# Designing a minibinder for gamma-crystallin N

The target is gamma-crystallin N from jawed vertebrates.

Target sequence: MSQYSGKIIFYEGKCFTGRKLEVFGDCDNFQDKGFMNRVNSIRVETGAWICYDHPDFKGQQYILERGEYPDFHRWNGHNDHMGSCKPVRMHGERYRLELFEGCNFTGQCMEFCEDCPFLQGRGWNKNCVNACKVYGDGAWVLYEEPNYRGRMYIVERGDYRSFNDWQSQSANIQSVRRVVNYF

Starting binder: MSEFDEIMAQFEESEALQADPKLRRLVRRFLTEAAEDEGGRTRAERIENMRKGLRDARDLARRRLAQ

Predicted complex (target, then binder):
Amino acid sequence: MSQYSGKIIFYEGKCFTGRKLEVFGDCDNFQDKGFMNRVNSIRVETGAWICYDHPDFKGQQYILERGEYPDFHRWNGHNDHMGSCKPVRMHGERYRLELFEGCNFTGQCMEFCEDCPFLQGRGWNKNCVNACKVYGDGAWVLYEEPNYRGRMYIVERGDYRSFNDWQSQSANIQSVRRVVNYF
Amino acid sequence: MSEFDEIMAQFEESEALQADPKLRRLVRRFLTEAAEDEGGRTRAERIENMRKGLRDARDLARRRLAQ
């Protein structure tokens, strides 16, 4: 178990009703805990969490930060499927992200220390991001649409040489923001 | 006048953006879409995002015009 943990509660029903599953660290398969992979509301008490619609940390990703999510639209989901989750690995609140136009850290690059809802408004010449480097202590969310909308991908400290390294099928990123963690 | 109307007025009045039609079209699309109630974001959050995005784009346009 990593040193990163917290508390997140998944509910079968909307508005925190029905059966619940309490998770404190990595959970690679909700069904192994007797939960049927149908989640309609979530409470995050501590930590920030990456939730996946399939077991084994696969499929679509959703960022869950401290607070209450009474239905799946609150985490930008389109259905009630969720199968695994793990805490975001953050080391503090120093945030630094570098985006690259080309794979293996080539082409145009741009550095971010704050949220950006509109990459093209900062002069990002294309709407594609093919690599990134996450420095510092904090993690980031990459979104396929401006204004923190569309599919999202969480990136943690380290190097991502292609969009496949954050489990995406495309380079289409148009906004980025910092993962918010309780402390 | 609503905060959305104020933001759109600032956008329309920007001479720097008027001088950069490609960026202006991108900004208009961004502002229009950001104003929509989608993804569970509050009104205050949508306003803040619109202002941030417009500020960044106006700054870029001004830098390009000054060159």
């Amino acid at each position: 178990m990593s040193q990163y943990s917290g508390k997140i509660i998944f509910y079968e029903g909307k508005c925190f009703t029905g059966r619940k599953l309490e998770v404190f660290g990595d959970c690679d398969n909700f069904q192994d805990k007797g939960f049927m992979n149908r989640v309609n509301s979530i409470r995050v008490e501590t930590g920030a969490w990456i939730c996946y619609d399939h077991p084994d940390f696969k499929g679509q990703q959703y960022i869950l930060e401290r607070g209450e999510y009474p239905d799946f639209h609150r985490w930008n989901g389109h259905n009630d499927h969720m199968g695994s989750c793990k805490p975001v690995r953050m080391h503090g609140e120093r945030y630094r992200l570098e985006l690259f136009e080309g794979c293996n850290f080539t082409g145009q690059c741009m550095e971010f220390c704050e949220d950006c809802p509109f990459l093209q408004g900062r002069g990002w010449n294309k709407n594609c991001v093919n690599a990134c480097k996450v420095y510092g202590d904090g993690a980031w969310v990459l979104y396929e649409e401006p204004n923190y909308r569309g599919r999202m991908y969480i990136v943690e400290r380290g190097d991502y040489r292609s969009f496949n390294d954050w489990q995406s099928q495309s380079a289409n990123i148009q906004s980025v923001r910092r993962v918010v963690n309780y402390f | 006048m609503s905060e959305f109307d104020e933001i759109m007025a600032q956008f329309e009045e920007s001479e720097a953006l008027q001088a950069d039609p490609k960026l202006r079209r991108l900004v208009r699309r961004f502002l229009t879409e950001a104003a929509e109630d989608e993804g569970g974001r509050t009104r205050a959050e949508r306003i803040e995002n619109m202002r941030k995005g417009l500020r960044d784009a106006r700054d870029l346009a001004r830098r390009r015009l000054a060159q």

Every structure and binding outcome here is predicted by computer, not measured.

## Step 1: R to F at position 41, K to E at 52, R to M at 64

Q: The binder's loop residue R41 contacts target Y148, near like-charged R177. In binder helix 4, K52 meets target P117 and R64 grazes G123. Do these mutations damage predicted binding?

A: They do, badly. F41 and E52 keep their packing, while M64 loses steady contact. Removing three positive charges may be costly, though the contacts show no clear cause.

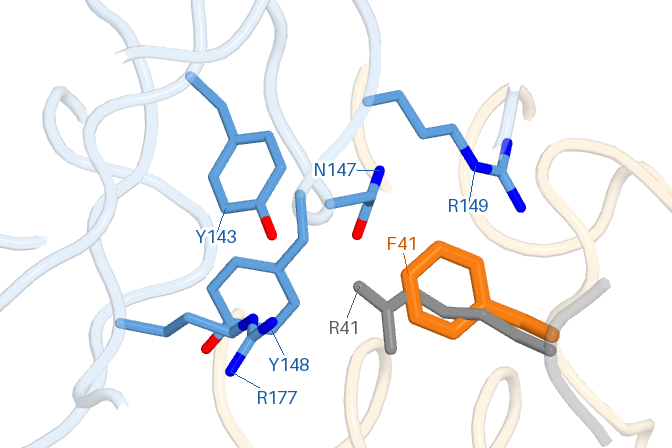
R to F at position 41 near target Y148 and R177, with old side chains gray, new ones orange and target residues blue. Throughout, dashed lines are the polar contacts of just the one model drawn; the text goes by what most predictions agree on, which may be fewer bonds.

## Step 2: L to Y at position 23, G to Y at 53, A to H at 57

Q: L23 (helix 3) brushes target Q120, G53 brushes P117 and F118, and A57 brushes F118 and G121. What happens to binding?

A: It likely plummets, and no reliable complex emerges. Rings at 53 and 57 may crowd the target.

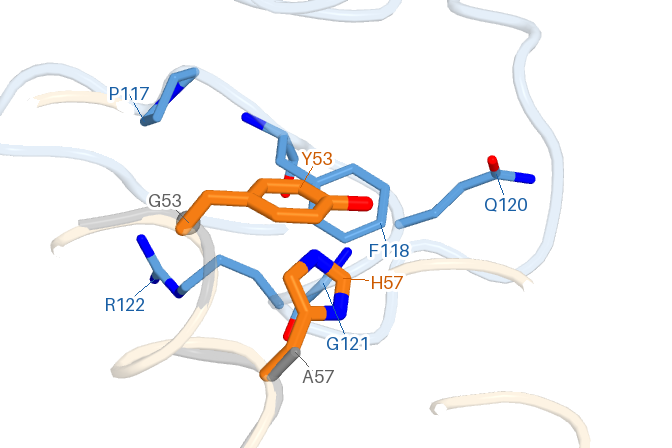
Y53 and H57 overlaid on the earlier pose, near target P117, F118 and G121.

## Step 3: E to D at position 33, N to Q at 49, K to F at 52

Q: E33 (helix 3) makes a backbone hydrogen bond to target R149. N49 (helix 4) hydrogen-bonds to target N147 and contacts Y148 and, like K52, P117. Would this variant hold more firmly?

A: No, far less firmly, the prediction says. Its placement is too uncertain to blame any one mutation.

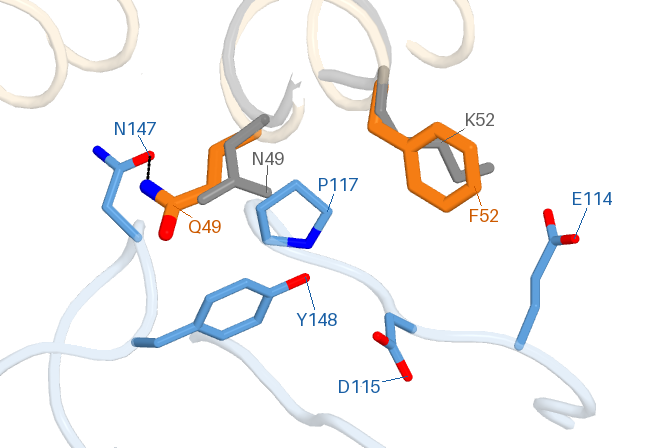
Q49 and F52 near target P117, N147 and Y148.

## Step 4: L to E at position 26, E to N at 38, L to V at 60

Q: L26 (helix 3) rests on target Q120, E38 (loop) on R149, and L60 (helix 4) skims Q120 through G123. Claim: this variant beats the current lead. Agree?

A: Disagree; predicted binding is much worse, although V60 packs against target R122 and G123 and new hydrogen bonds reach G121 and N125. Charging position 26 and neutralizing 38, which now only grazes R149, may outweigh those gains.

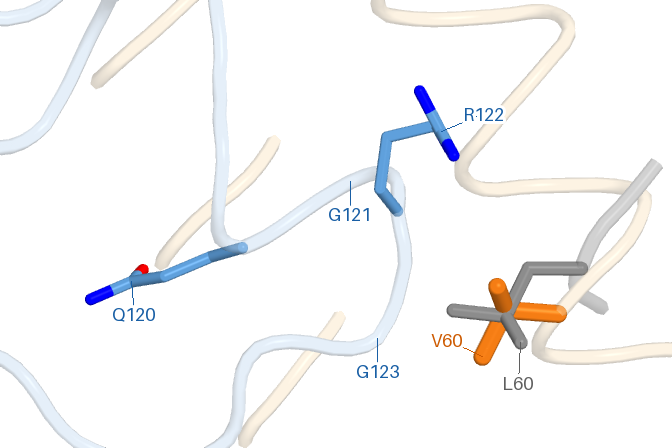
L to V at position 60, near target R122 and G123.

## Step 5: N to Y at position 49, A to S at 57

Q: N49 touches target P117, N147 and Y148; A57 grazes F118 and G121. Is binding better or worse?

A: Far worse, as modelled. S57 changes little, but Y49 loses both the target P117 contact and the N147 hydrogen bond, suggesting an ill-fitting ring.

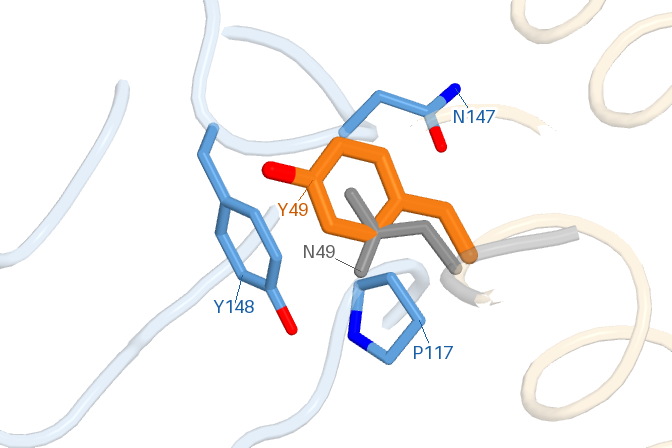
N to Y at position 49, near target P117, N147 and Y148.

## Step 6: K to D at position 52, L to I at 60

Q: K52 lies against target P117, and L60 skims Q120 through G123. Do these mutations damage binding?

A: They do; predicted binding collapses, with no dependable pose. A short, charged aspartate may be a poor partner for proline's nonpolar ring.

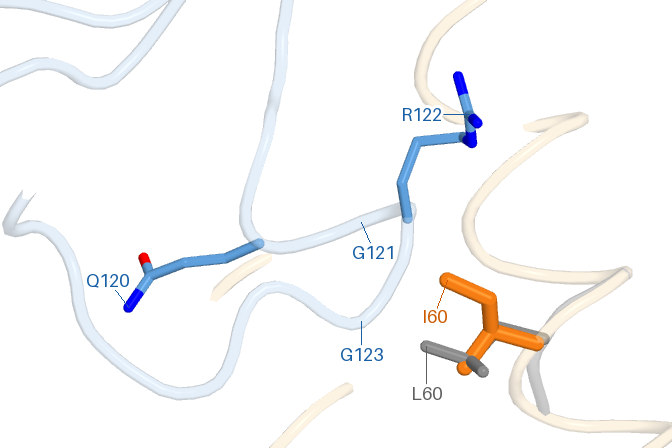
I60 overlaid on the earlier pose, near target Q120 through G123.

## Step 7: R to Q at position 41, N to I at 49

Q: R41 contacts target Y148 near R177; N49 touches P117, N147 and Y148. What happens to binding?

A: It likely goes up, and this variant becomes the current lead. Q41 hydrogen-bonds to target R149 and the N147 backbone, while I49 packs against P117, N147 and Y148. Relieved charge repulsion and added nonpolar packing could both contribute.

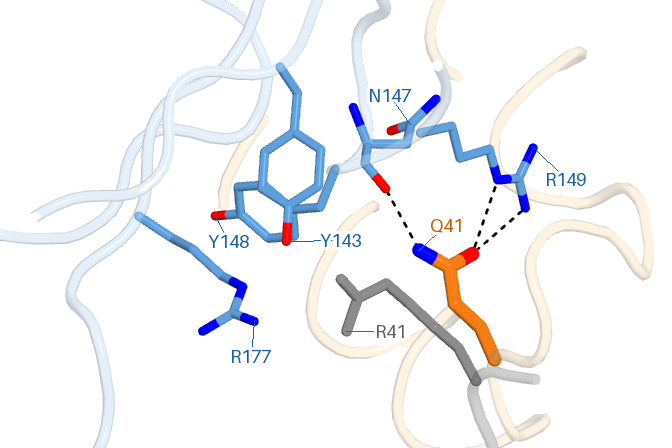
R to Q at position 41, near target N147, R149 and R177.

## Step 8: L to M at position 26, F to Y at 30, I to F at 49

Q: L26 meets target Q120, F30 (helix 3) covers P117, F118 and N147, and I49 contacts P117, N147 and Y148. Would this variant grip more firmly?

A: No, the predicted grip is far weaker, with no trustworthy pose. An added hydroxyl at 30 or a ring at 49 may not fit.

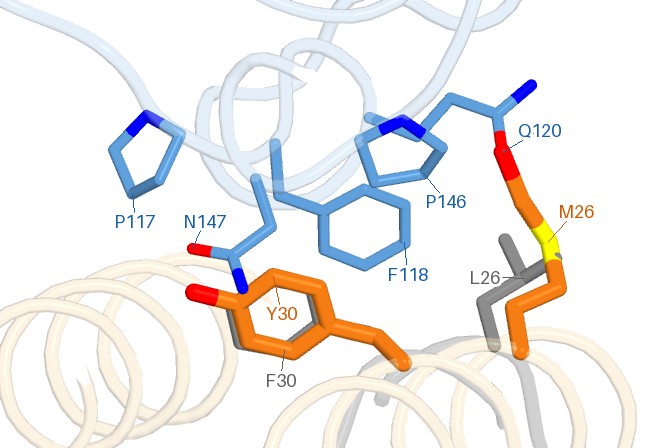
M26 and Y30 near target P117, F118 and Q120.

## Step 9: I to A at position 49, L to A at 60

Q: I49 sits on target P117, N147 and Y148; L60 skims Q120 through G123. Claim: this variant binds better. Agree?

A: Disagree; it is predicted to bind worse. A49 hardly reaches those partners and A60 brushes only target G121, so both probably cover too little surface.

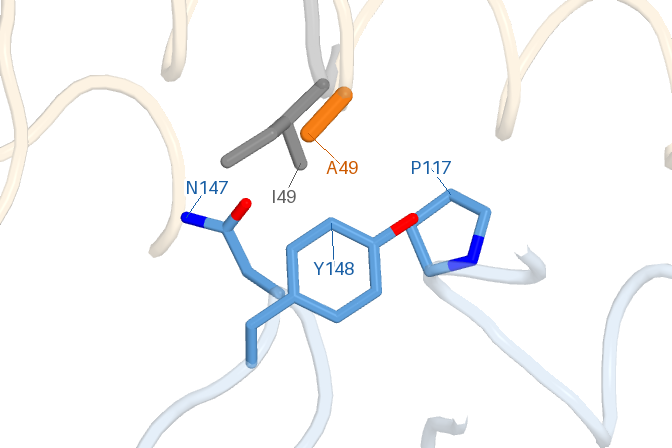
I to A at position 49, near target P117, N147 and Y148.

## Step 10: E to I at position 33, E to V at 36

Q: Both helix 3 glutamates hydrogen-bond through their backbones to target R149. Is binding better or worse?

A: Worse, by prediction. Both bonds survive, so the contacts offer no explanation. Losing negative charge near an arginine may matter.

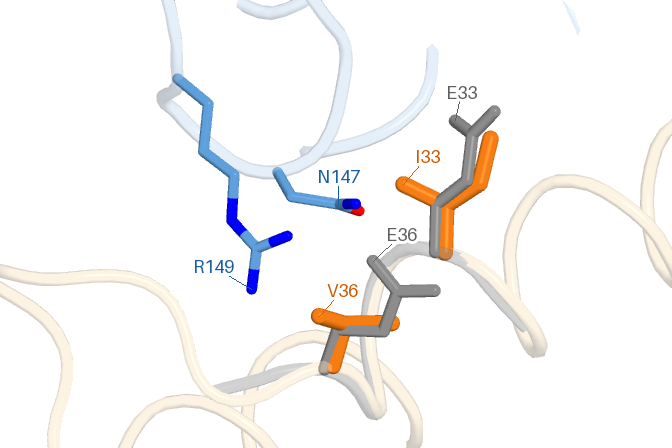
I33 and V36 near target N147 and R149.

## Step 11: L to I at position 23, F to Y at 30, E to D at 33

Q: L23 grazes target Q120, F30 covers P117, F118 and N147, and E33 bonds to R149. Do these mutations damage binding?

A: They do, severely, in a prediction that finds no convincing pose. Y30 and D33 each appeared in an earlier collapse, but neither is tested alone.

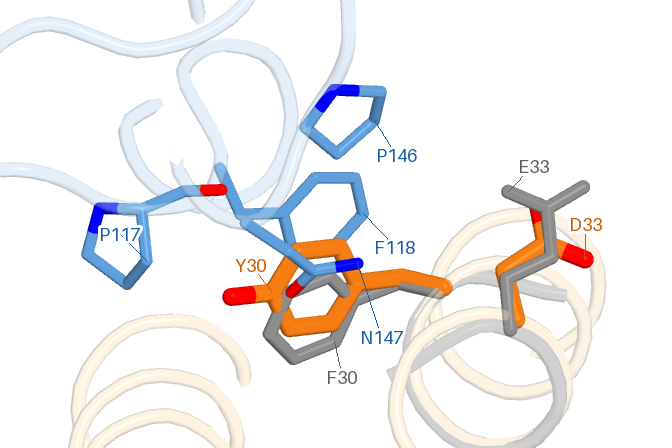
Y30 and D33 overlaid on the earlier pose, near target P117, F118 and N147.

## Step 12: L to F at position 26, G to V at 53

Q: L26 rests on target Q120; G53 brushes P117 and F118. What happens to binding?

A: It likely drops sharply. F26 adds contact with target F118, and V53 packs against P117 and F118. However, binder V27 leaves F118, and two backbone bonds to target R149 give way to a salt bridge from binder D37. The added bulk may displace helix 3.

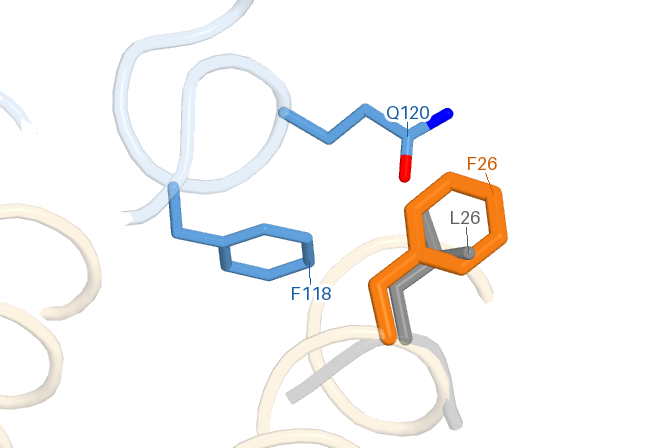
L to F at position 26, near target F118 and Q120.

## Step 13: F to L at position 30, E to K at 33

Q: F30 covers target P117, F118 and N147; E33 bonds to R149. Would this variant hold more firmly?

A: No, much less firmly in the model. The binder shifts pose, putting L30 on target V179 and F183 and leaving K33 without a steady partner. Losing the ring, or placing lysine near R149, could destabilize the original arrangement.

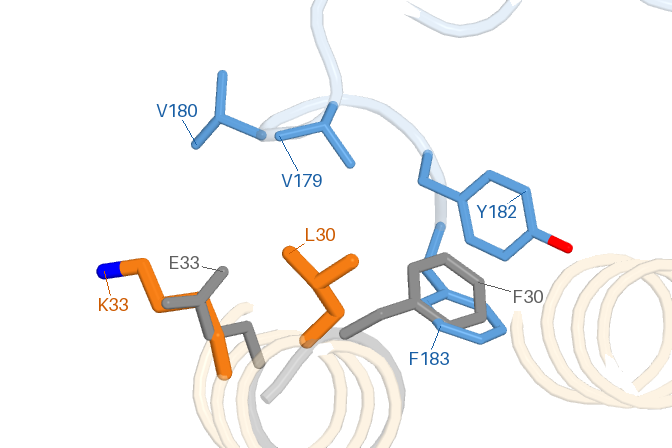
L30 and K33, with the old binder overlaid on the new pose, near target V179 and F183.

## Step 14: L to F at position 23, Q to R at 41

Q: L23 grazes target Q120; Q41 hydrogen-bonds to R149 and the N147 backbone. Claim: this variant beats the current lead. Agree?

A: Disagree; computed binding is worse. F23 packs against target G121. R41 keeps the N147 bond but trades the R149 bond for a nearby like charge, a plausible penalty.

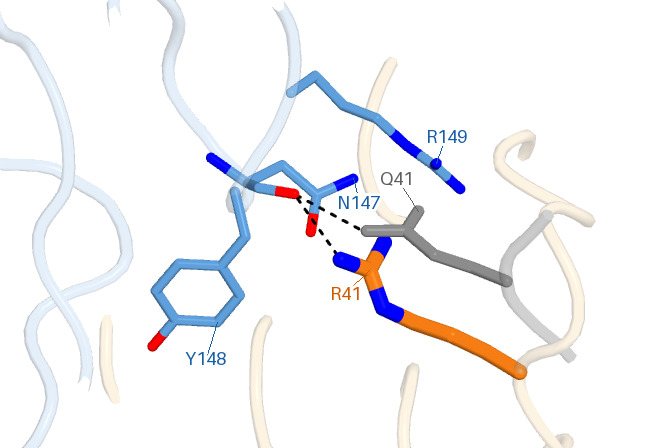
Q to R at position 41, near target N147 and R149.

## Step 15: F to L at position 30, E to W at 36

Q: F30 covers target P117, F118 and N147; E36 bonds to R149. Is binding better or worse?

A: Far worse in prediction, with no credible pose. Every variant replacing F30 has lost the original pose, suggesting that phenylalanine anchors it, though other mutations always come along.

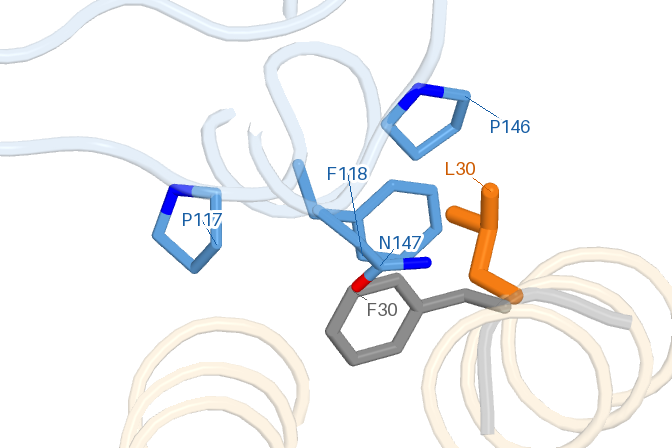
L30 overlaid on the earlier pose, near target P117, F118 and N147.

## Step 16: A to V at position 34, K to V at 52, G to A at 53

Q: A34 (helix 3) makes a backbone hydrogen bond to target R149, K52 contacts P117, and G53 brushes P117 and F118. Do these mutations damage binding?

A: They don't; predicted binding improves, giving a new current lead. V34 packs against target N147, V52 rests on P117, and A53 just brushes it. Binder D37 gains a hydrogen bond to target N147 and a salt bridge to R149, while some helix 3 contacts disappear. Compact nonpolar groups may fit well here, and alanine favors helices, but the credit cannot be divided.

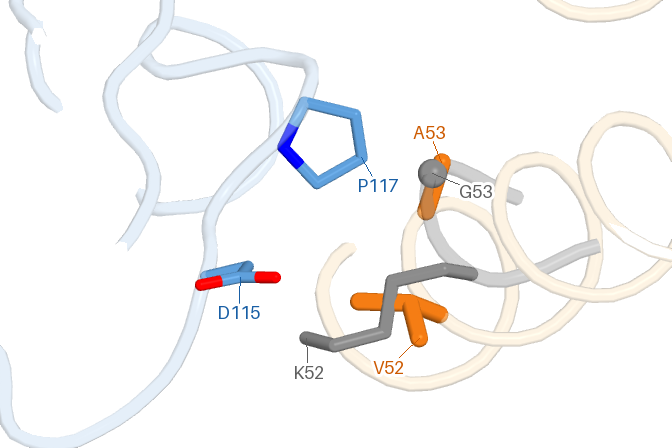
V52 and A53 near target D115 and P117.

## Step 17: G to W at position 40, V to A at 52, R to Y at 64

Q: G40 (loop) grazes target R149, V52 rests on P117, and R64 grazes N125. What happens to binding?

A: It likely goes down. W40 hydrogen-bonds to target N76, but A52 and Y64 make no steady contact, and binder R55 loses its salt bridge to target E114. Those losses probably outweigh the new bond.

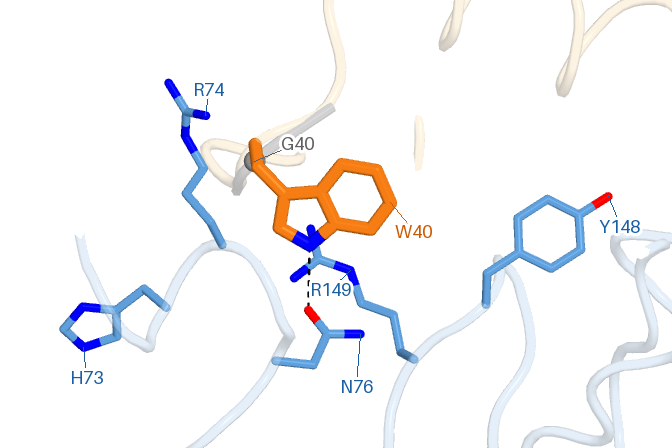
G to W at position 40, near target N76 and R149.

## What the target wants

The best design is the one from step 16, which also carries step 7's mutations. It is predicted to bind better than the start, with a confidently modelled interface.

Final binder: MSEFDEIMAQFEESEALQADPKLRRLVRRFLTEVAEDEGGQTRAERIEIMRVALRDARDLARRRLAQ

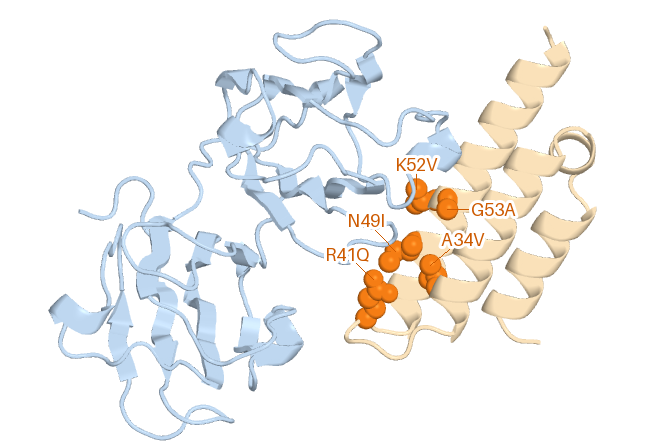
The final complex, with the target pale blue, the binder pale orange and side chains changed from the start as orange spheres.

The predictions favor nonpolar cover around target P117 and F118. Binder F30 spans both and reaches target P146 and N147. Binder L26 meets F118, while branched I49 and V52 lie on P117, with I49 also touching target Y148. Binder V34 adds packing on target N147, and position 53 stays small.

Around this patch, the predictions favor complementary polar groups: neutral Q41 hydrogen-bonding to target N147, acidic D37 pairing with target R149, and basic R55 with target E114. Binder D56 and L60 rest on target R122 and G123.

They disfavor replacing F30, rings or alanine at 49, acids at 52, bulk at 53, and positive charge near target R149. Because the mutations always come in groups, each of these preferences is an inference.